The target is a bacterial RelE/StbE family addiction module toxin: MLQIHFSKQFKKDYKKILKNKKVLKRLQEVISILAQNKELDKNCYPHFLKGKYQKYQECHVLPDLLLIYRIDNNKLILYLIRISSHSEIFE

The starting binder is a nanobody, numbered sequentially along its chain: QVQLQESGGGLVQPGGSLRLSCAASGSISGFYFMGWYRQAPGKQRELVAAIFSNGQTYYADSVKGRFTISRDNAKNTVYLQMNSLKPEDTAVYYCTARQLGVLPSYWGQGTQVTVSS

Co-folded model of the target and the binder:
Amino acid sequence: MLQIHFSKQFKKDYKKILKNKKVLKRLQEVISILAQNKELDKNCYPHFLKGKYQKYQECHVLPDLLLIYRIDNNKLILYLIRISSHSEIFE
Amino acid sequence: QVQLQESGGGLVQPGGSLRLSCAASGSISGFYFMGWYRQAPGKQRELVAAIFSNGQTYYADSVKGRFTISRDNAKNTVYLQMNSLKPEDTAVYYCTARQLGVLPSYWGQGTQVTVSS
């Protein structure tokens, strides 16, 4: 079980999601799988980012909703970096 | 570097049909996600339809049963067939695509769809 670290940006992003119970439930399911250090379903399309973000992974929580995270297997920490719509991430 | 160009928008009466096309300047076989967003005046941009490389599709509830997304890798084109159009479908429609690990997404410039009597 990985310890979870929430970035400042993730906390801001998360507040936007709190009012949508279906989205929140799906996000919590994805986070739970990641915190157990388990593989996500291939339909989430988890993948590493390239270039300057190469330590980070990205996955689809929903078709429009992307979670950016990093797993440190040495420290056993799951870093949640941000959660936002496809059109807003890294624009 | 890939560029996306939308076409096929226009003015149509309620109940009519339009087919939007999104042509890529390069191969689309490397895109794991392609989709259509729309933005109506005064509203936020919303995902309308998407197609993943494994064949999985997504449709917003407001368009299910009326819109169909498809991709043609040989023509490097993604299509949105829009049937039974309603005034609520009036918006600028944007094509988007993603390669694994590449940021940001590629976007077209948009095409206007207007559904009016």

All structures and effects described here are computational predictions, and none has been tested by experiment.

## Mutant 1: positions 54, 103 and 104

The binder mutations N54→D, L103→M and P104→Y are together predicted to boost binding. In CDR2, D54 keeps a hydrogen bond and packing with target Y45, although the backbone hydrogen bond disappears, as do the bond from binder S53 to Y45 and the packing of binder Q56 against target N43. In CDR3, the flexible M103 stays against target L49 and Y53 and exchanges F90 for I68, while binder R98 gains contact with target L66. Y104 only grazes the target. A better hydrophobic fit may explain the gain, but no single mutation can be credited. This mutant becomes the current lead.

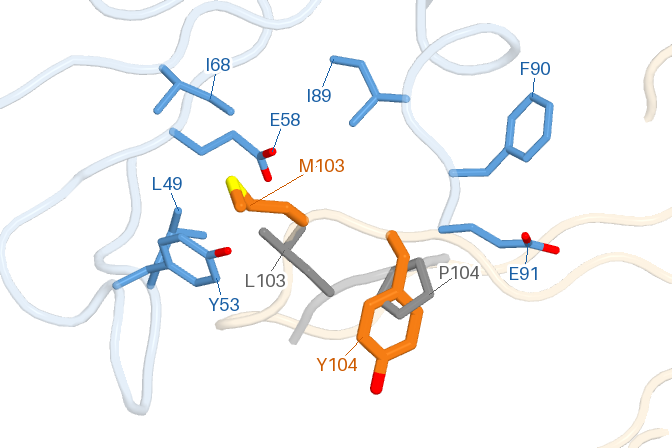
L103→M and P104→Y near target L49, Y53, I68 and F90, with old side chains gray, new ones orange and target residues blue. Throughout, dashed lines are the polar contacts of just the one model drawn; the discussion ignores those that don't recur across predictions.

## Mutant 2: positions 52, 58 and 101

With F52→Y, Y58→M and G101→W, the modelled interaction gets much weaker, and the binder cannot be placed reliably. In the current lead, F52 rests against target Y45 and H60, Y58 covers target P63, and G101 forms a backbone-to-backbone hydrogen bond with target K50. Tryptophan may be too bulky for so close an approach.

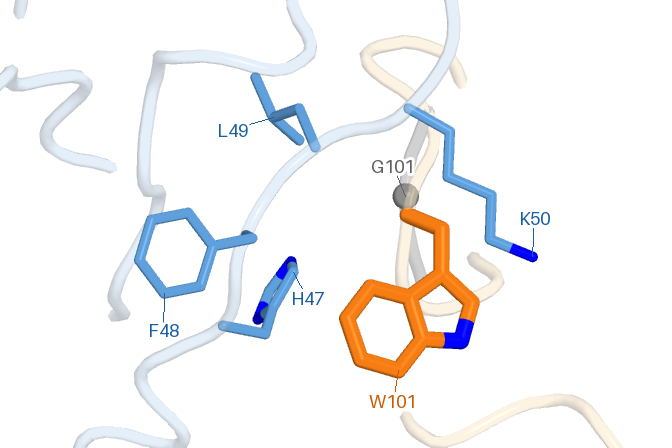
G101→W beside target H47, F48, L49 and K50.

## Mutant 3: positions 33 and 54

Combining F33→L with D54→S is predicted to diminish binding. The F33 ring in CDR1 lies against target H60 and H86, whereas leucine only brushes H60 and P63. S54 hydrogen-bonds to target Y45 but no longer packs against it, and binder Y37 loses its bond to target D64. These losses apparently outweigh renewed packing between binder Q56 and target N43.

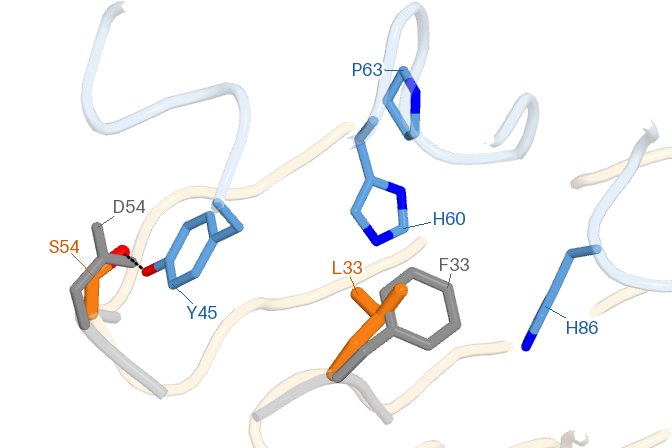
F33→L and D54→S with target Y45, H60, P63 and H86.

## Mutant 4: positions 32 and 100

Y32→H and L100→P weaken the modelled interaction. H32 keeps the hydrogen bond to target H60 and the contact with H47, but lacks the larger ring's packing against Y45 and H60. P100 touches target H47 as leucine does. Elsewhere, binder F52 gains contact with target P63, and binder Y37 loses its bond to target D64. Reduced aromatic coverage is a plausible cause, though proline may also constrain CDR3.

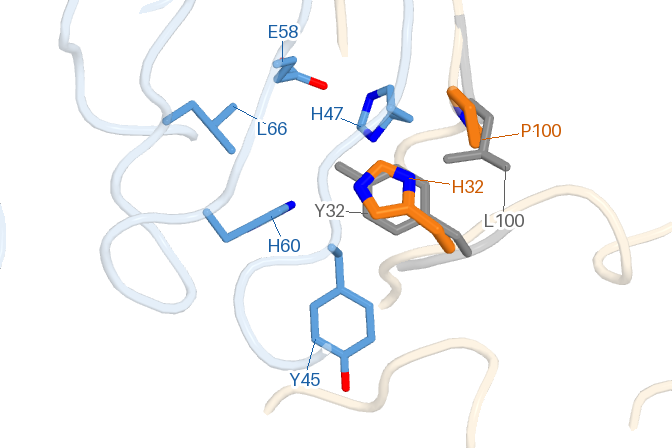
Y32→H and L100→P near target Y45, H47 and H60.

## Mutant 5: positions 33, 52 and 101

F33→I, F52→R and G101→A are predicted to diminish binding sharply. No dependable complex emerges, so the new contacts are unknown. The mutant removes two rings that meet target H60 and adds a methyl group where the backbone approaches target K50; any of these could contribute.

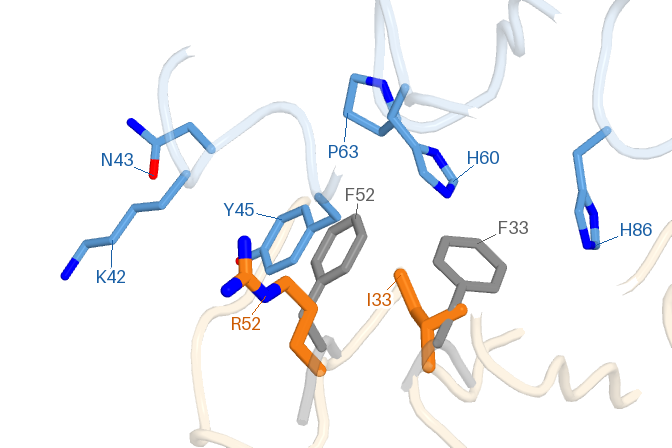
F52→R and F33→I, laid onto the earlier design's pose, near target Y45, H60 and H86.

## Mutant 6: positions 54, 58 and 98

After D54→N, Y58→K and R98→D, the modelled interaction is far weaker, with no trustworthy binding geometry. In the current lead, R98 of CDR3 forms a salt bridge with target E58 and lies against L66 and H86. Aspartate would put like charges together, a likely penalty, and the ring covering target P63 is lost too.

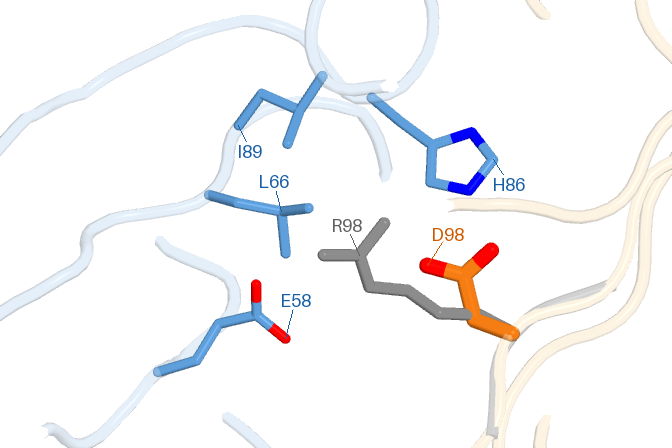
R98→D, laid onto the earlier design's pose, with target E58, L66 and H86.

## Mutant 7: positions 56 and 101

The pair Q56→F and G101→L greatly diminishes predicted binding and leaves the binder's placement uncertain. Phenylalanine cannot reproduce the hydrogen bond from Q56 to target N43, and leucine may disturb the backbone pairing with target K50. Mutant 1 remains the current lead.

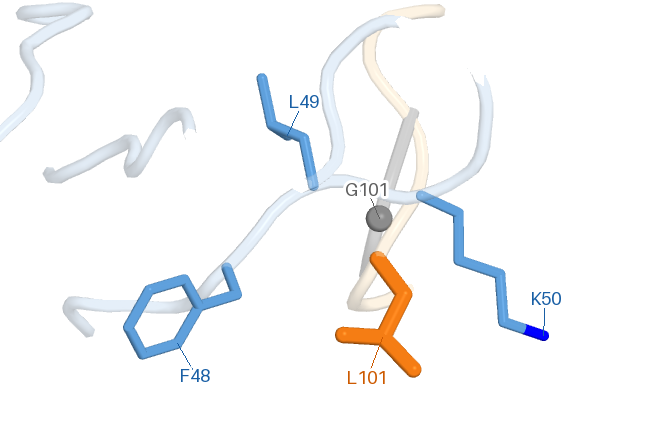
G101→L beside target F48, L49 and K50.

## Mutant 8: positions 34 and 105

With M34→N and S105→V, the modelled interaction gets stronger. S105 in CDR3 hydrogen-bonds to target H86, whereas valine packs against both H86 and F90, and binder R98 now supplies a hydrogen bond to H86. Binder M103 shifts from target I68 to F90, while binder Y37 and R98 lose packing against target H86 and L66, respectively.

A small nonpolar side chain seems to suit these two target rings. Position 34 makes no consistent target contact in either form, but an indirect contribution cannot be excluded. Both mutations enter the current lead.

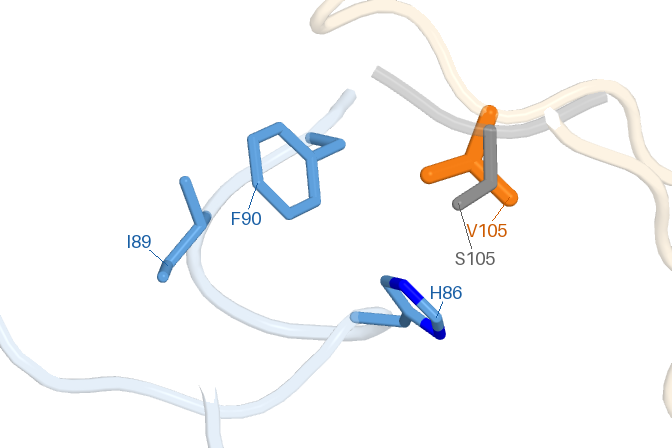
S105→V with target H86, I89 and F90.

## Mutant 9: position 101

On its own, G101→N is predicted to diminish binding. Asparagine keeps the backbone bond with target K50, adds a hydrogen bond to the backbone of target F48 and packs against both, while binder M103 regains target I68. These added contacts do not explain the decline. Glycine may allow a loop conformation that is costly for other residues.

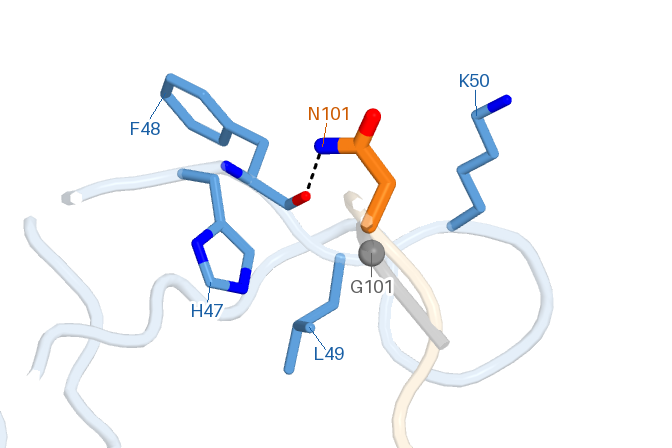
G101→N near target H47, F48, L49 and K50.

## Mutant 10: positions 32, 58 and 98

Y32→N, Y58→Q and R98→M make the modelled interaction much weaker, and no reliable arrangement is found. Methionine is long like arginine but cannot form the salt bridge with target E58. The two amides also replace rings that cover target H47, H60 and P63, so the damage may be shared.

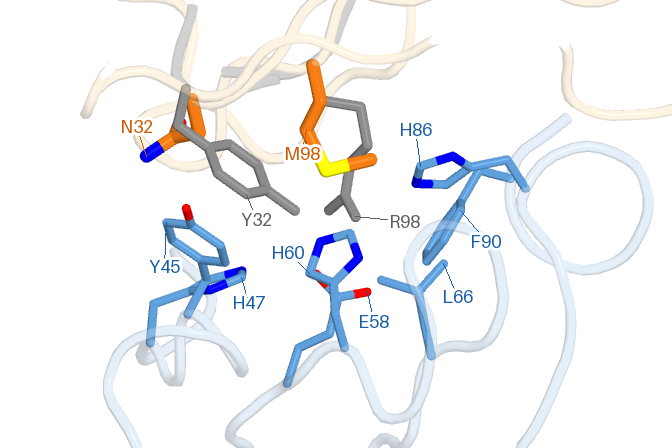
R98→M and Y32→N, laid onto the earlier design's pose, near target H47, E58, H60 and H86.

## Mutant 11: positions 101 and 105

G101→S with V105→T is predicted to diminish binding severely. S101 loses the backbone hydrogen bond to target K50 and hardly reaches that residue. Threonine is shaped like valine but polar, and it loses target F90 and only skims H86. The bond from binder R98 to H86 also disappears. CDR3 thus appears to loosen at two points.

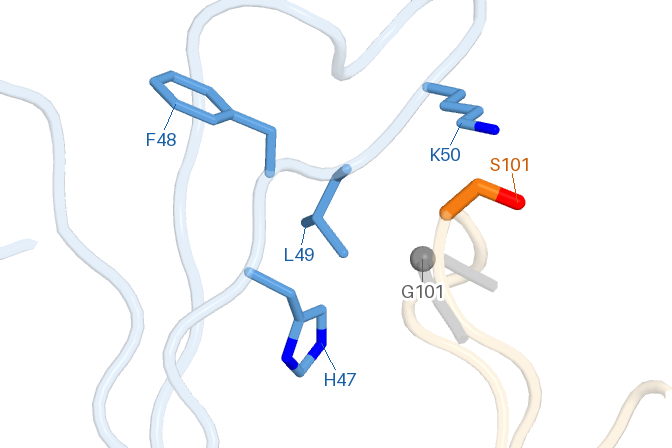
G101→S alongside target H47, F48, L49 and K50.

## Mutant 12: positions 33, 101 and 103

When F33→L, G101→N and M103→P are combined, the modelled interaction gets far weaker, without a credible complex. The first two mutations have already appeared in less favorable mutants. Proline additionally removes the long side chain that reaches target L49, Y53 and F90, and may distort the loop.

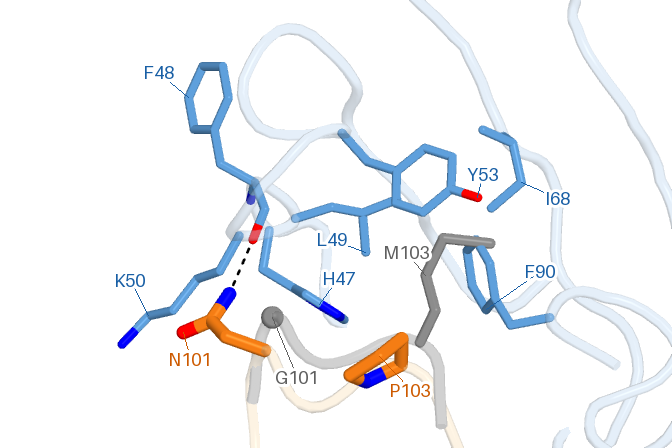
M103→P and G101→N with target L49, K50, Y53 and F90.

## Mutant 13: positions 33, 56 and 104

F33→I, Q56→K and Y104→N diminish predicted binding. I33 retains target H86 but loses H60, K56 touches target N43 without the former hydrogen bond, and N104 gives up a marginal contact with target F90. Binder Y37 also loses its bond to target H86. As with leucine, an aliphatic side chain at 33 seems unable to span both histidines.

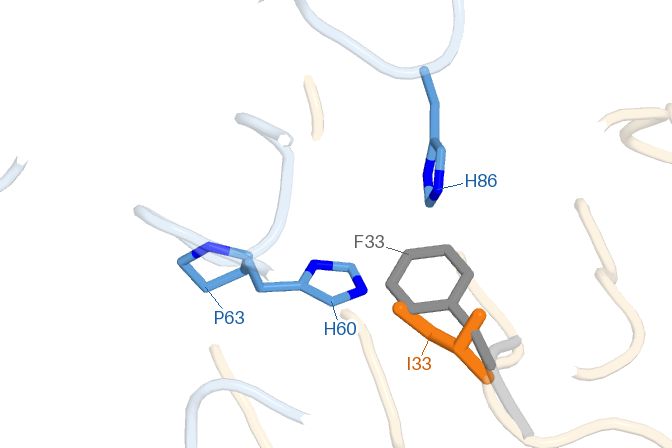
F33→I near target H60, P63 and H86.

## Mutant 14: positions 103 to 105

With M103→F, Y104→W and V105→I, the modelled interaction gets weaker. F103 adds target I68 to the contacts with L49, Y53 and F90, W104 remains peripheral, and I105 meets the same residues as valine. However, binder R98 loses its hydrogen bond to target H86, perhaps because the extra bulk shifts the loop.

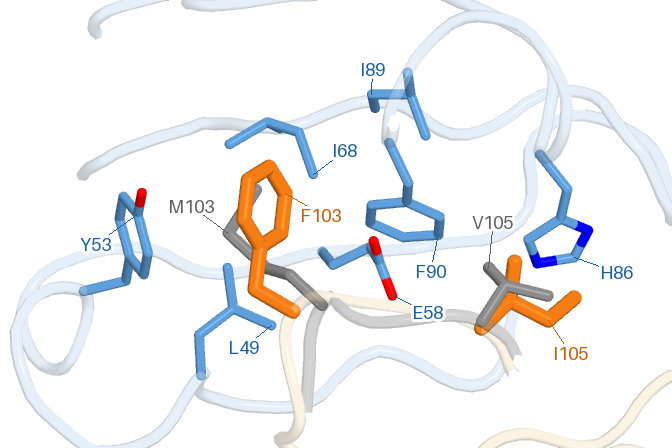
M103→F and V105→I among target L49, Y53, I68, H86 and F90.

## Mutant 15: positions 32 and 98

Y32→S and R98→Q are predicted to diminish binding greatly, and the binder's position becomes doubtful. Glutamine can form hydrogen bonds but has no charge to pair with target E58, and serine is probably too short to replace tyrosine against target H47 and H60.

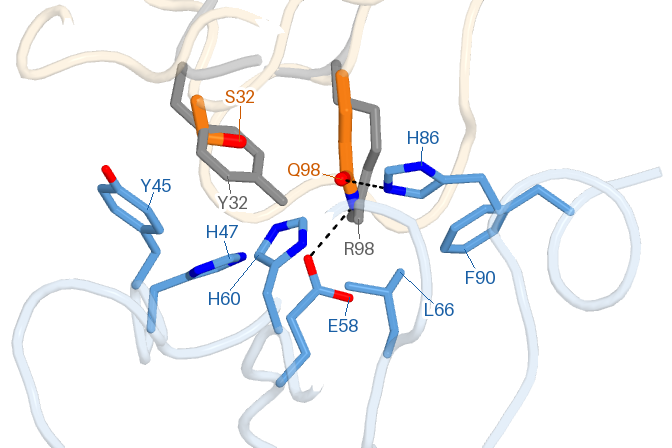
R98→Q and Y32→S with target H47, E58, H60 and H86.

## Mutant 16: positions 33, 54 and 100

Introducing F33→A, D54→F and L100→P leaves the modelled interaction much weaker, with no structure firm enough to interpret. Alanine removes the ring that meets target H60 and H86, and a phenylalanine side chain cannot hydrogen-bond to target Y45. Either loss, or a stiffer loop beside target H47, could be responsible.

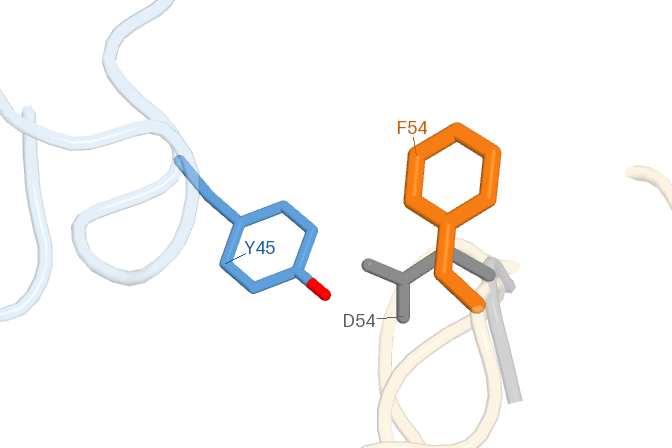
D54→F beside target Y45.

## Mutant 17: position 99

The single mutation Q99→E is predicted to boost binding. Neither residue makes a lasting target contact at this CDR3 position, so the contacts offer no explanation. Longer-range electrostatics or an effect on loop shape is possible. The mutation is added to those of mutant 8 in the current lead.

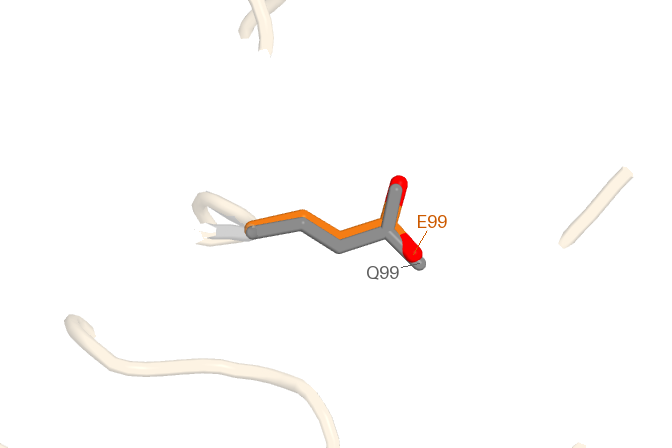
Q99→E, with no target residue close enough to be drawn.

## Mutant 18: positions 33, 101 and 102

With F33→T, G101→K and V102→I, the modelled interaction gets far weaker, and the complex cannot be predicted with confidence. V102 only grazes target F90, so the likelier causes are losing the ring against target H60 and H86 and the glycine opposite target K50. The current lead is retained.

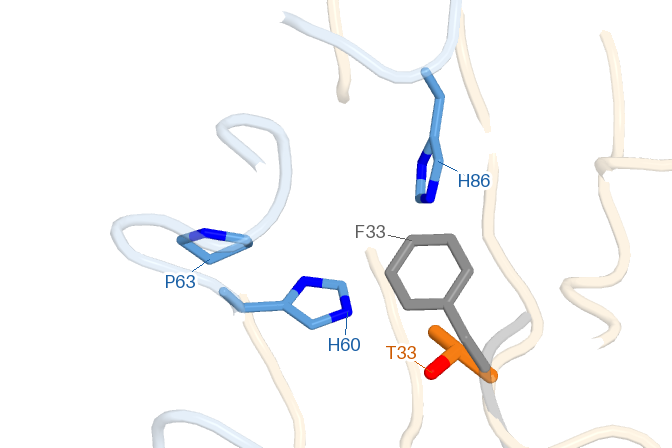
F33→T, laid onto the earlier design's pose, near target H60, P63 and H86.

## The resulting design and the target's preferences

The best design is mutant 17, which carries M34→N, N54→D, Q99→E, L103→M, P104→Y and S105→V. Its predicted binding is much stronger than that of the starting nanobody, and its interface is modelled with moderate confidence.

Its sequence is: QVQLQESGGGLVQPGGSLRLSCAASGSISGFYFNGWYRQAPGKQRELVAAIFSDGQTYYADSVKGRFTISRDNAKNTVYLQMNSLKPEDTAVYYCTARELGVMYVYWGQGTQVTVSS

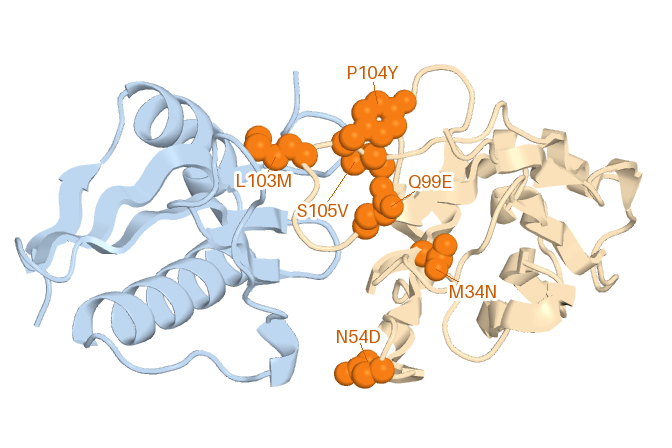
The final complex, with the target pale blue, the binder pale orange and side chains that differ from the start as orange spheres.

The predictions favor an aromatic surface from CDR1 and CDR2: Y32 against target H47 and H60, F33 across target H60 and H86, F52 against target Y45 and H60, and Y58 over target P63. Polar side chains at binder 54 and 56 hydrogen-bond to target Y45 and N43. The unmutated framework also contributes, with Y37 bonding to target D64 and H86, L47 meeting target P63 and D64, and W107 meeting target H86.

In CDR3, they favor arginine at 98 to pair with target E58, glutamate over glutamine at 99, and glycine at 101 for the backbone bond with target K50. Moderately sized hydrophobic residues, M103 and V105, suit the target surface formed by L49, Y53, H86 and F90.

The changes to avoid are replacing G101, removing the positive charge at 98, shrinking or losing the contacting aromatic rings, and enlarging positions 103 to 105 together. Only the first is supported by a single mutation; the others are inferred from combinations. Additional contacts alone do not ensure stronger predicted binding to this target.